Student: The target is a phage tail tube protein from Eubacteriales, possibly just one domain of it.

Target sequence: MAKKIAGVDVLLMVEIGGQKVAIGGQKGASLTRTAETIDVTDKTSGGWSESIMGLKSWSIECEGLVTLGDQGLEHLHTCFDNGTLIDAVIKVGGNDGYSYKGKVLLTEFPEEYAQDDAATYSATLQGVSALVRTNNTPVQE

Starting minibinder: SEYMRAMRAAERAETLDELYAVNERLVRRLLAGPYSREQVKEIFEAFLRDAAEIQARLARRAQ

Modelled complex:
């Protein structure tokens, strides 16, 4: 029936010039999707609590090891320095899986240099566009 | 201001695609301005909250 996906089968990528490029050294990525309700309670509502469907938002957190010469990491650096949006893709599974695609703003991009360990990075990516989910392989008839 | 321009554009949007275009435009304009990344994020999140009823209405139209 359903298939569980290991974390190693989830890949964060960026699109550069129309090509999907994996972010090097990644050890994990998480996608958060939030739906907030908006409280419209006031005196016109008769004192009852009221809520309406609120804004849906999404963000990506990624962490990994600094990887010199990696095209994907270099793209993150360039976009962070220039203040440009990133075309992000999260691939979940293989041909029988799905992908999420959207534009993000890279808001935090710290690196950590431990004397007795490999250098690490983390990236916080705020969703700006719609987040579109598609199958990795079109469903056959 | 860029915020007010974005709100007026959001109020005129007739589809979710148009509203998402407002999102992208606002963020790009803020990035070109004197704001830090954290300020851009905070301003954008405030915009999303202020435009939430518009988004919900347009989402219902989209089915």

Tutor: All the structures and binding effects we discuss are predicted by computation, not measured.

Student: What happens in the first trial, N23M+E24T+V40A+Q55F?

Tutor: It is strongly disfavored by the calculation. In the starting binder, Asn23 and Gln55 hydrogen-bond to the backbone of the target's Val128 and Lys56, respectively. The binder's Glu24 rests against target Lys103 and Val128, and its Val40 against target Leu105. The variant has no reliable predicted pose. Methionine and phenylalanine cannot reproduce those side-chain hydrogen bonds, which may matter, but the four substitutions cannot be judged separately.

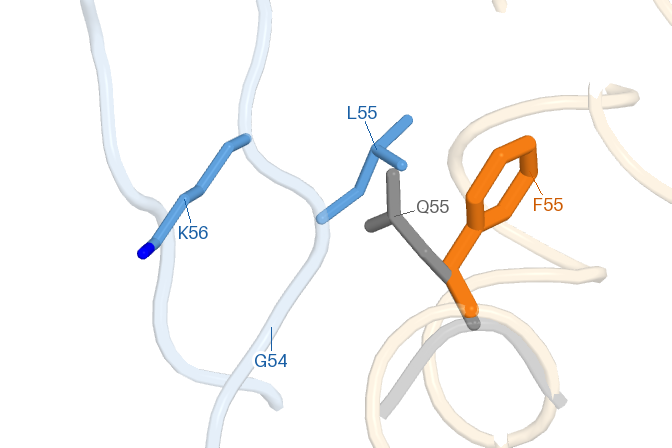
Q55F near target Gly54, Leu55 and Lys56, overlaid on the earlier pose, with the old side chain gray, the new one orange and target residues blue. Each close-up shows one of several predicted models, with close polar atoms joined by dashes; the text follows the consensus of the predictions, so the two can differ.

Student: What about Y20W, in the binder's second helix?

Tutor: The calculation is essentially indifferent, so the starting design remains the incumbent. Tyr20 lies against Ser129 and Ala130 in a target loop. The larger tryptophan also reaches target Val128, but the binder's Asn23 loses its hydrogen bond there. The gain and loss may cancel.

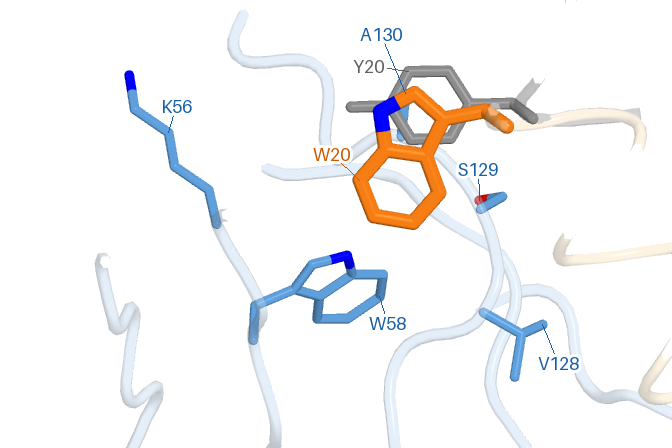
Y20W with target Lys56, Trp58, Val128, Ser129 and Ala130.

Student: And N23V+F44Y?

Tutor: That pair is heavily disfavored, and the model cannot place it with confidence. Phe44, in the binder's third helix, normally sits against target Gln126 and Val128. Tyrosine adds a hydroxyl that needs room and a polar partner, while valine removes the amide through which Asn23 bonds to the target. Either could be responsible.

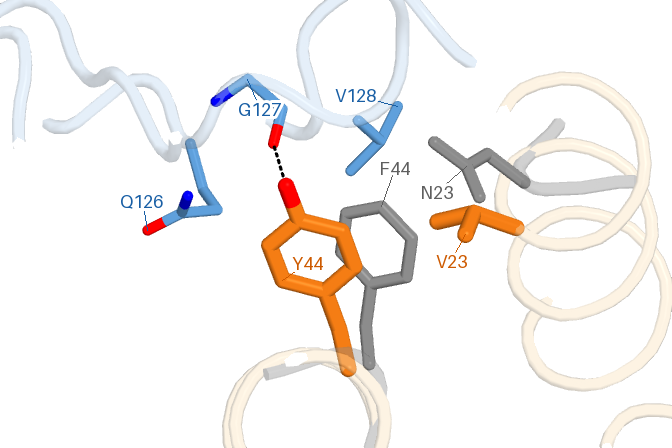
F44Y and N23V beside target Gln126, Gly127 and Val128.

Student: How does K41N+F44L fare?

Tutor: The calculation disfavors it. The binder's Lys41 lies against target Thr107, and asparagine has less reach. Leucine keeps position 44 hydrophobic but gives up the flat ring. Both could thin the packing, though the pose is too uncertain to tell.

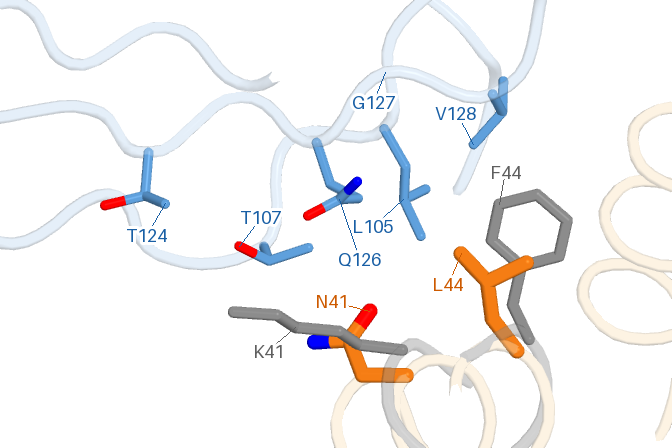
F44L and K41N near target Leu105, Thr107, Gln126 and Val128.

Student: What does E24N+F44S do?

Tutor: It is disfavored by a wide margin, with no dependable pose. Both binder residues contact target Val128, and both get shorter, so that hydrophobic side chain may lose cover. Asparagine also removes a negative charge beside target Lys103.

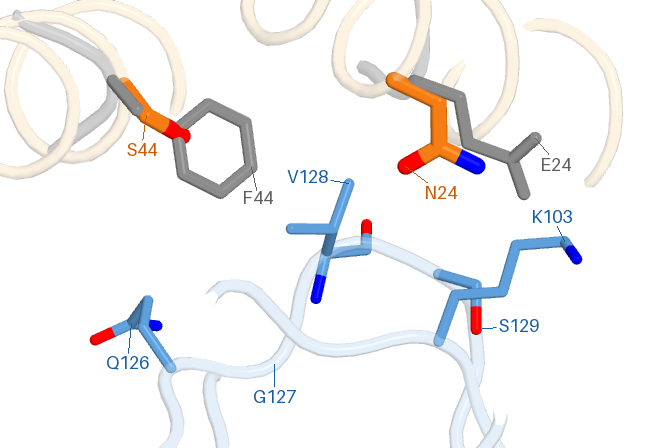
E24N and F44S overlaid on the earlier pose, near target Lys103, Gln126 and Val128.

Student: How about L31Y?

Tutor: This single substitution is disfavored. Leu31, in the binder's second helix, nestles against target Gly83 and Leu105. Tyrosine is longer, more rigid and polar at its tip, so it may suit that spot poorly. No trustworthy pose emerges to confirm this.

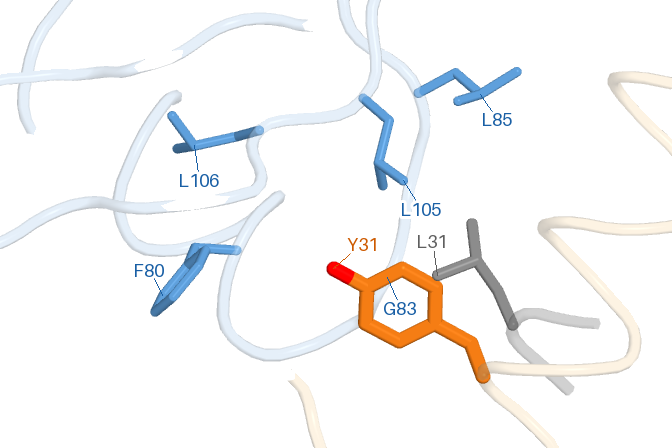
L31Y among target Phe80, Gly83, Leu85 and Leu105.

Student: What comes of Q55R?

Tutor: It is favored by the calculation and becomes the incumbent. The binder's Gln55, in the third helix, touches target Leu55 and hydrogen-bonds to the backbone of target Lys56. Arginine keeps the first contact and drops the bond, so the contacts do not explain the gain.

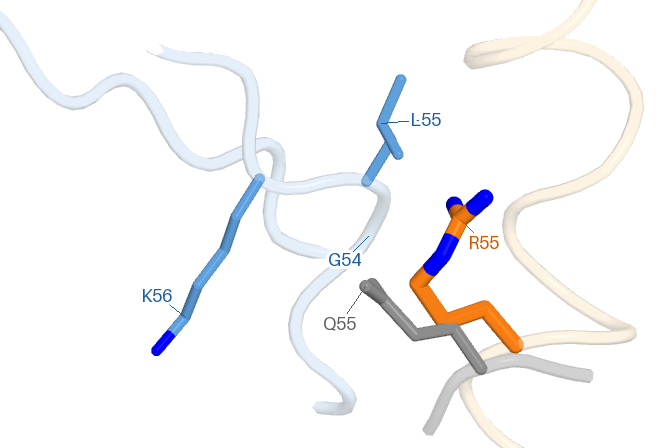
Q55R beside target Gly54, Leu55 and Lys56.

Student: With Arg55 in place, what about L16W?

Tutor: The calculation strongly disfavors it. Leu16, in the binder's second helix, has no lasting contact with the target, and the tryptophan variant cannot be positioned reliably. With no contact to lose, the cause is unclear.

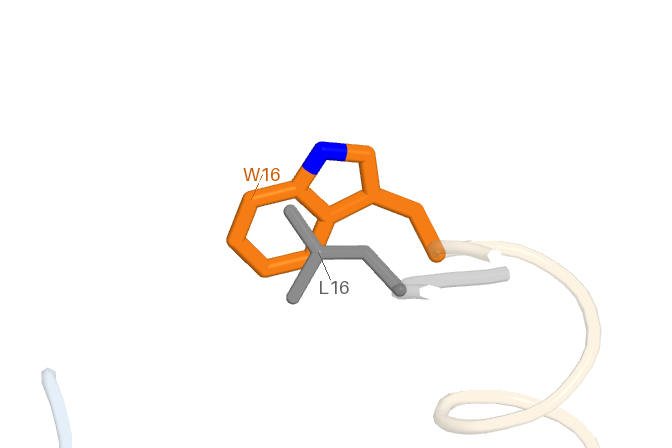
L16W overlaid on the earlier pose, with no target residue near enough to draw.

Student: And L16W+Y20W?

Tutor: Together they are favored, giving a new incumbent. The binder's Trp16 meets target Gly54. Where Tyr20 touched only target Ser129 and Ala130, Trp20 also reaches Leu55, Lys56, Ser57, Trp58 and Val128. Its broad ring system thus spans two stretches of the target chain, which plausibly improves the packing.

Elsewhere, the binder's Asn23 loses its hydrogen bond to target Val128, but the backbone of its Glu24 forms one with that residue's backbone, and its Arg55 settles against target Lys56. Neither tryptophan helps in its own trial, so their value appears to depend on context, possibly including Arg55, which is absent when Y20W is tried alone.

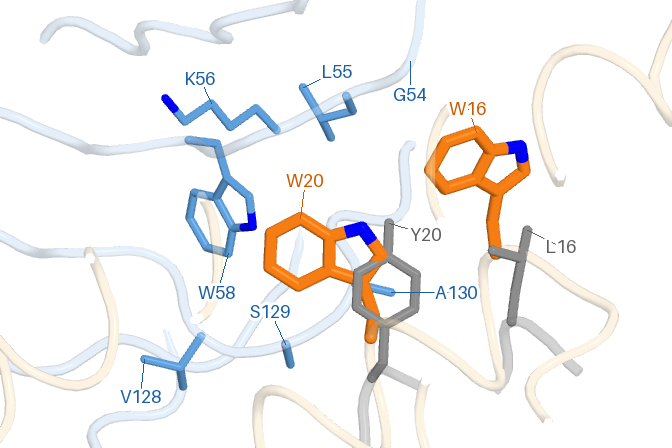
Y20W and L16W with target Gly54, Leu55, Lys56, Trp58, Val128, Ser129 and Ala130.

Student: What is the result for V40I?

Tutor: It is sharply disfavored. Val40, in the binder's third helix, only grazes target Leu105 in the incumbent, while isoleucine, one carbon larger, makes fuller contact. That sounds helpful, so the contacts leave this result unexplained.

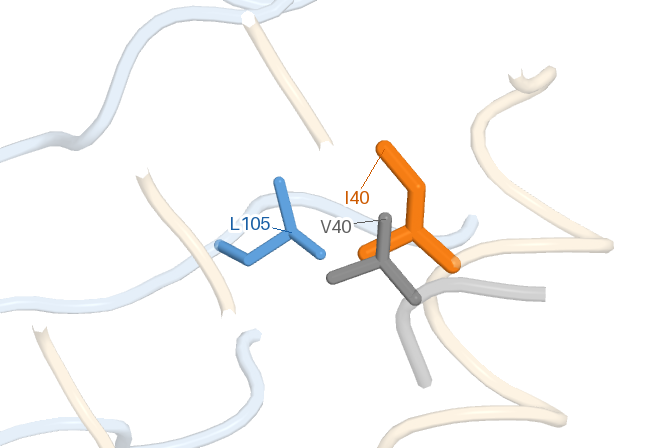
V40I next to target Leu105.

Student: And E24L?

Tutor: The calculation disfavors this strongly too, and finds no convincing pose. The binder's Glu24 lies against target Lys103 and Ser129, besides making its backbone bond to Val128. Leucine has the same backbone groups but no carboxylate to complement the lysine. I infer that this site suits a side chain with both reach and negative charge.

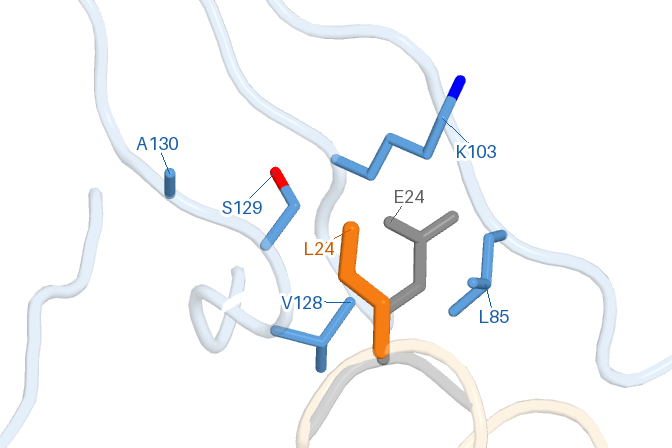
E24L overlaid on the earlier pose, near target Leu85, Lys103, Val128 and Ser129.

Student: How does W16M+F44T+R55E+Q63Y turn out?

Tutor: It is heavily disfavored, and the binder shifts on the target. In the incumbent, Arg55 forms a salt bridge with target Glu36 and leans on target Lys56. Glutamate reverses the charge, loses both contacts and only brushes target Leu55. The binder's Met16 also just skims that leucine, whereas Trp16 lay on target Gly54. Thr44 gives up the phenylalanine's contacts with target Gln126 and Val128, and Tyr63, at the binder's tip, loses a faint one with target Glu50. Charge repulsion and lost packing are both plausible causes.

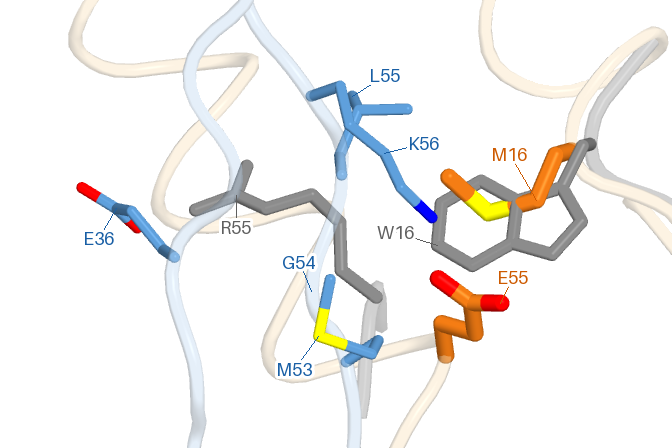
R55E and W16M near target Glu36, Gly54, Leu55 and Lys56.

Student: What about M7L+R28K?

Tutor: This pair is disfavored by a large margin, and its placement is uncertain. Met7, in the binder's first helix, makes no regular target contact. The binder's Arg28 rests on target Leu85, close to the similarly charged Lys103. Both substitutions are chemically mild, and the contacts offer no clear explanation.

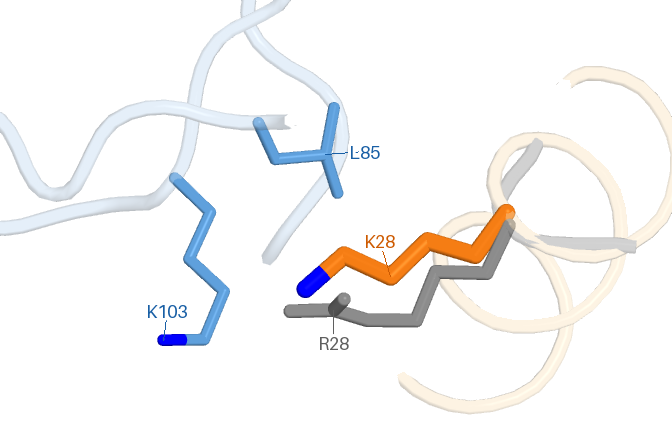
R28K overlaid on the earlier pose, beside target Leu85 and Lys103.

Student: And M4R+D17E+R28K+V40I?

Tutor: The calculation favors this set, and all four substitutions pass into the new incumbent. The binder's Asp17 barely reached target Ala130, whereas the longer Glu17 lies against target Ile52. Lys28 keeps the contact with target Leu85 without the close approach to Lys103, which may ease repulsion. Binder position 4 stays off the interface, and Ile40, like the valine before it, only grazes target Leu105.

No single substitution can take the credit. V40I is disfavored alone and R28K alongside M7L, so neither can be called beneficial in general.

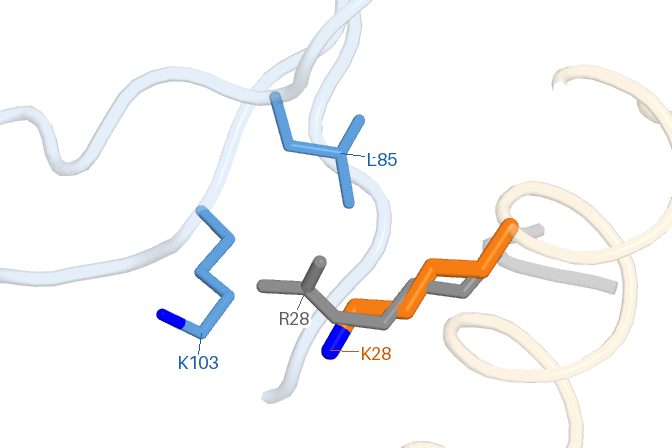
R28K with target Leu85 and Lys103.

Student: What happens with W20Y?

Tutor: Returning to tyrosine is disfavored. It keeps target Ser129 and Ala130, picks up Ile52, and hydrogen-bonds to the backbone of Met53 and Leu55. However, it gives up the tryptophan's packing against target Leu55, Ser57, Trp58 and Val128. The binder's Glu24 now rests against Val128 but loses its backbone bond there and its Ser129 contact, and the binder's Ala59 leaves target Ile38. In this setting, broad aromatic coverage seems worth more than the new hydrogen bonds.

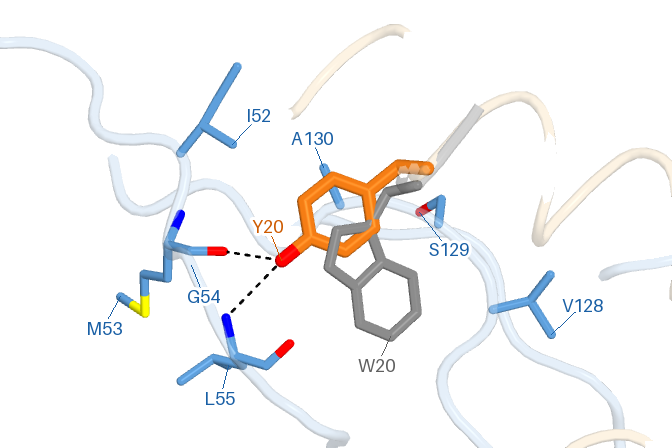
W20Y with target Ile52, Met53, Leu55, Val128, Ser129 and Ala130.

Student: How about E17K+E24D+F44H+A52L?

Tutor: It is strongly disfavored, with no credible pose. On the binder, Lys17 reverses the charge beside target Ile52, Asp24 shortens the reach toward target Lys103, and His44 brings a more polar ring to target Gln126 and Val128. Leu52 adds bulk where alanine just touched target Glu36. Any of these could contribute.

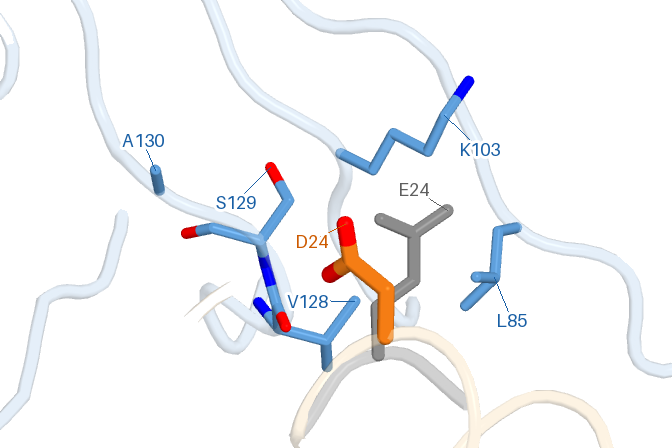
E24D overlaid on the earlier pose, near target Leu85, Lys103, Val128 and Ser129.

Student: Which design is best overall?

Tutor: The incumbent carrying M4R+L16W+D17E+Y20W+R28K+V40I+Q55R. The calculation favors it greatly over the start, and its interface is predicted with confidence.

Final sequence: SEYRRAMRAAERAETWEELWAVNERLVKRLLAGPYSREQIKEIFEAFLRDAAEIRARLARRAQ

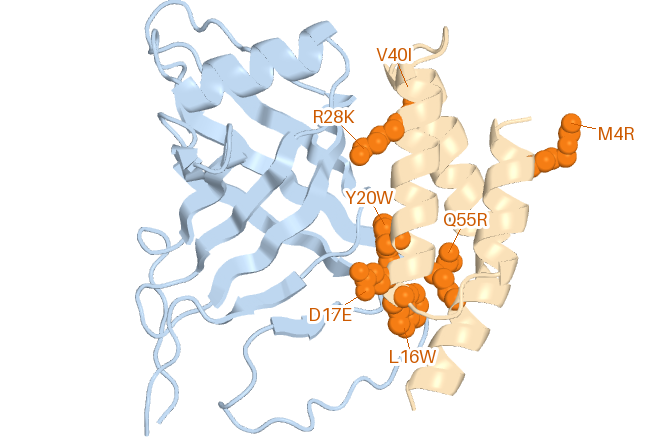
The final complex, with the target pale blue, the binder pale orange and side chains that differ from the start as orange spheres.

Student: So what does this target want from a binder?

Tutor: The predictions favor two helices gathered around the target's Val128. On the binder's second helix, they favor tryptophan at 20, reaching from that loop to the strand bearing target Trp58, accompanied by Trp16 against target Gly54. They also favor a long acidic side chain at 24 beside target Lys103, and leucine over tyrosine at 31, against target Gly83, Leu85 and Leu105. The binder's Glu17, Val27 and Lys28 add contacts with target Ile52, Val128 and Leu85, respectively.

On the third helix, the predictions favor a long, positive arginine at 55, near target Glu36. Phe44 covers target Gln126 and Val128, and every variant replacing it is disfavored, though always with other substitutions present. The binder's Arg37 hydrogen-bonds to the backbone of target Phe80 and Leu106, while its Ala59 meets target Ile38, but neither is varied.

By these predictions, it is best to avoid shortening or neutralizing the binder's Glu24, making its position 44 smaller or more polar, or placing a negative charge at its position 55. Added bulk at binder positions 16 and 40 calls for caution, since it is disfavored alone and favored only in combination.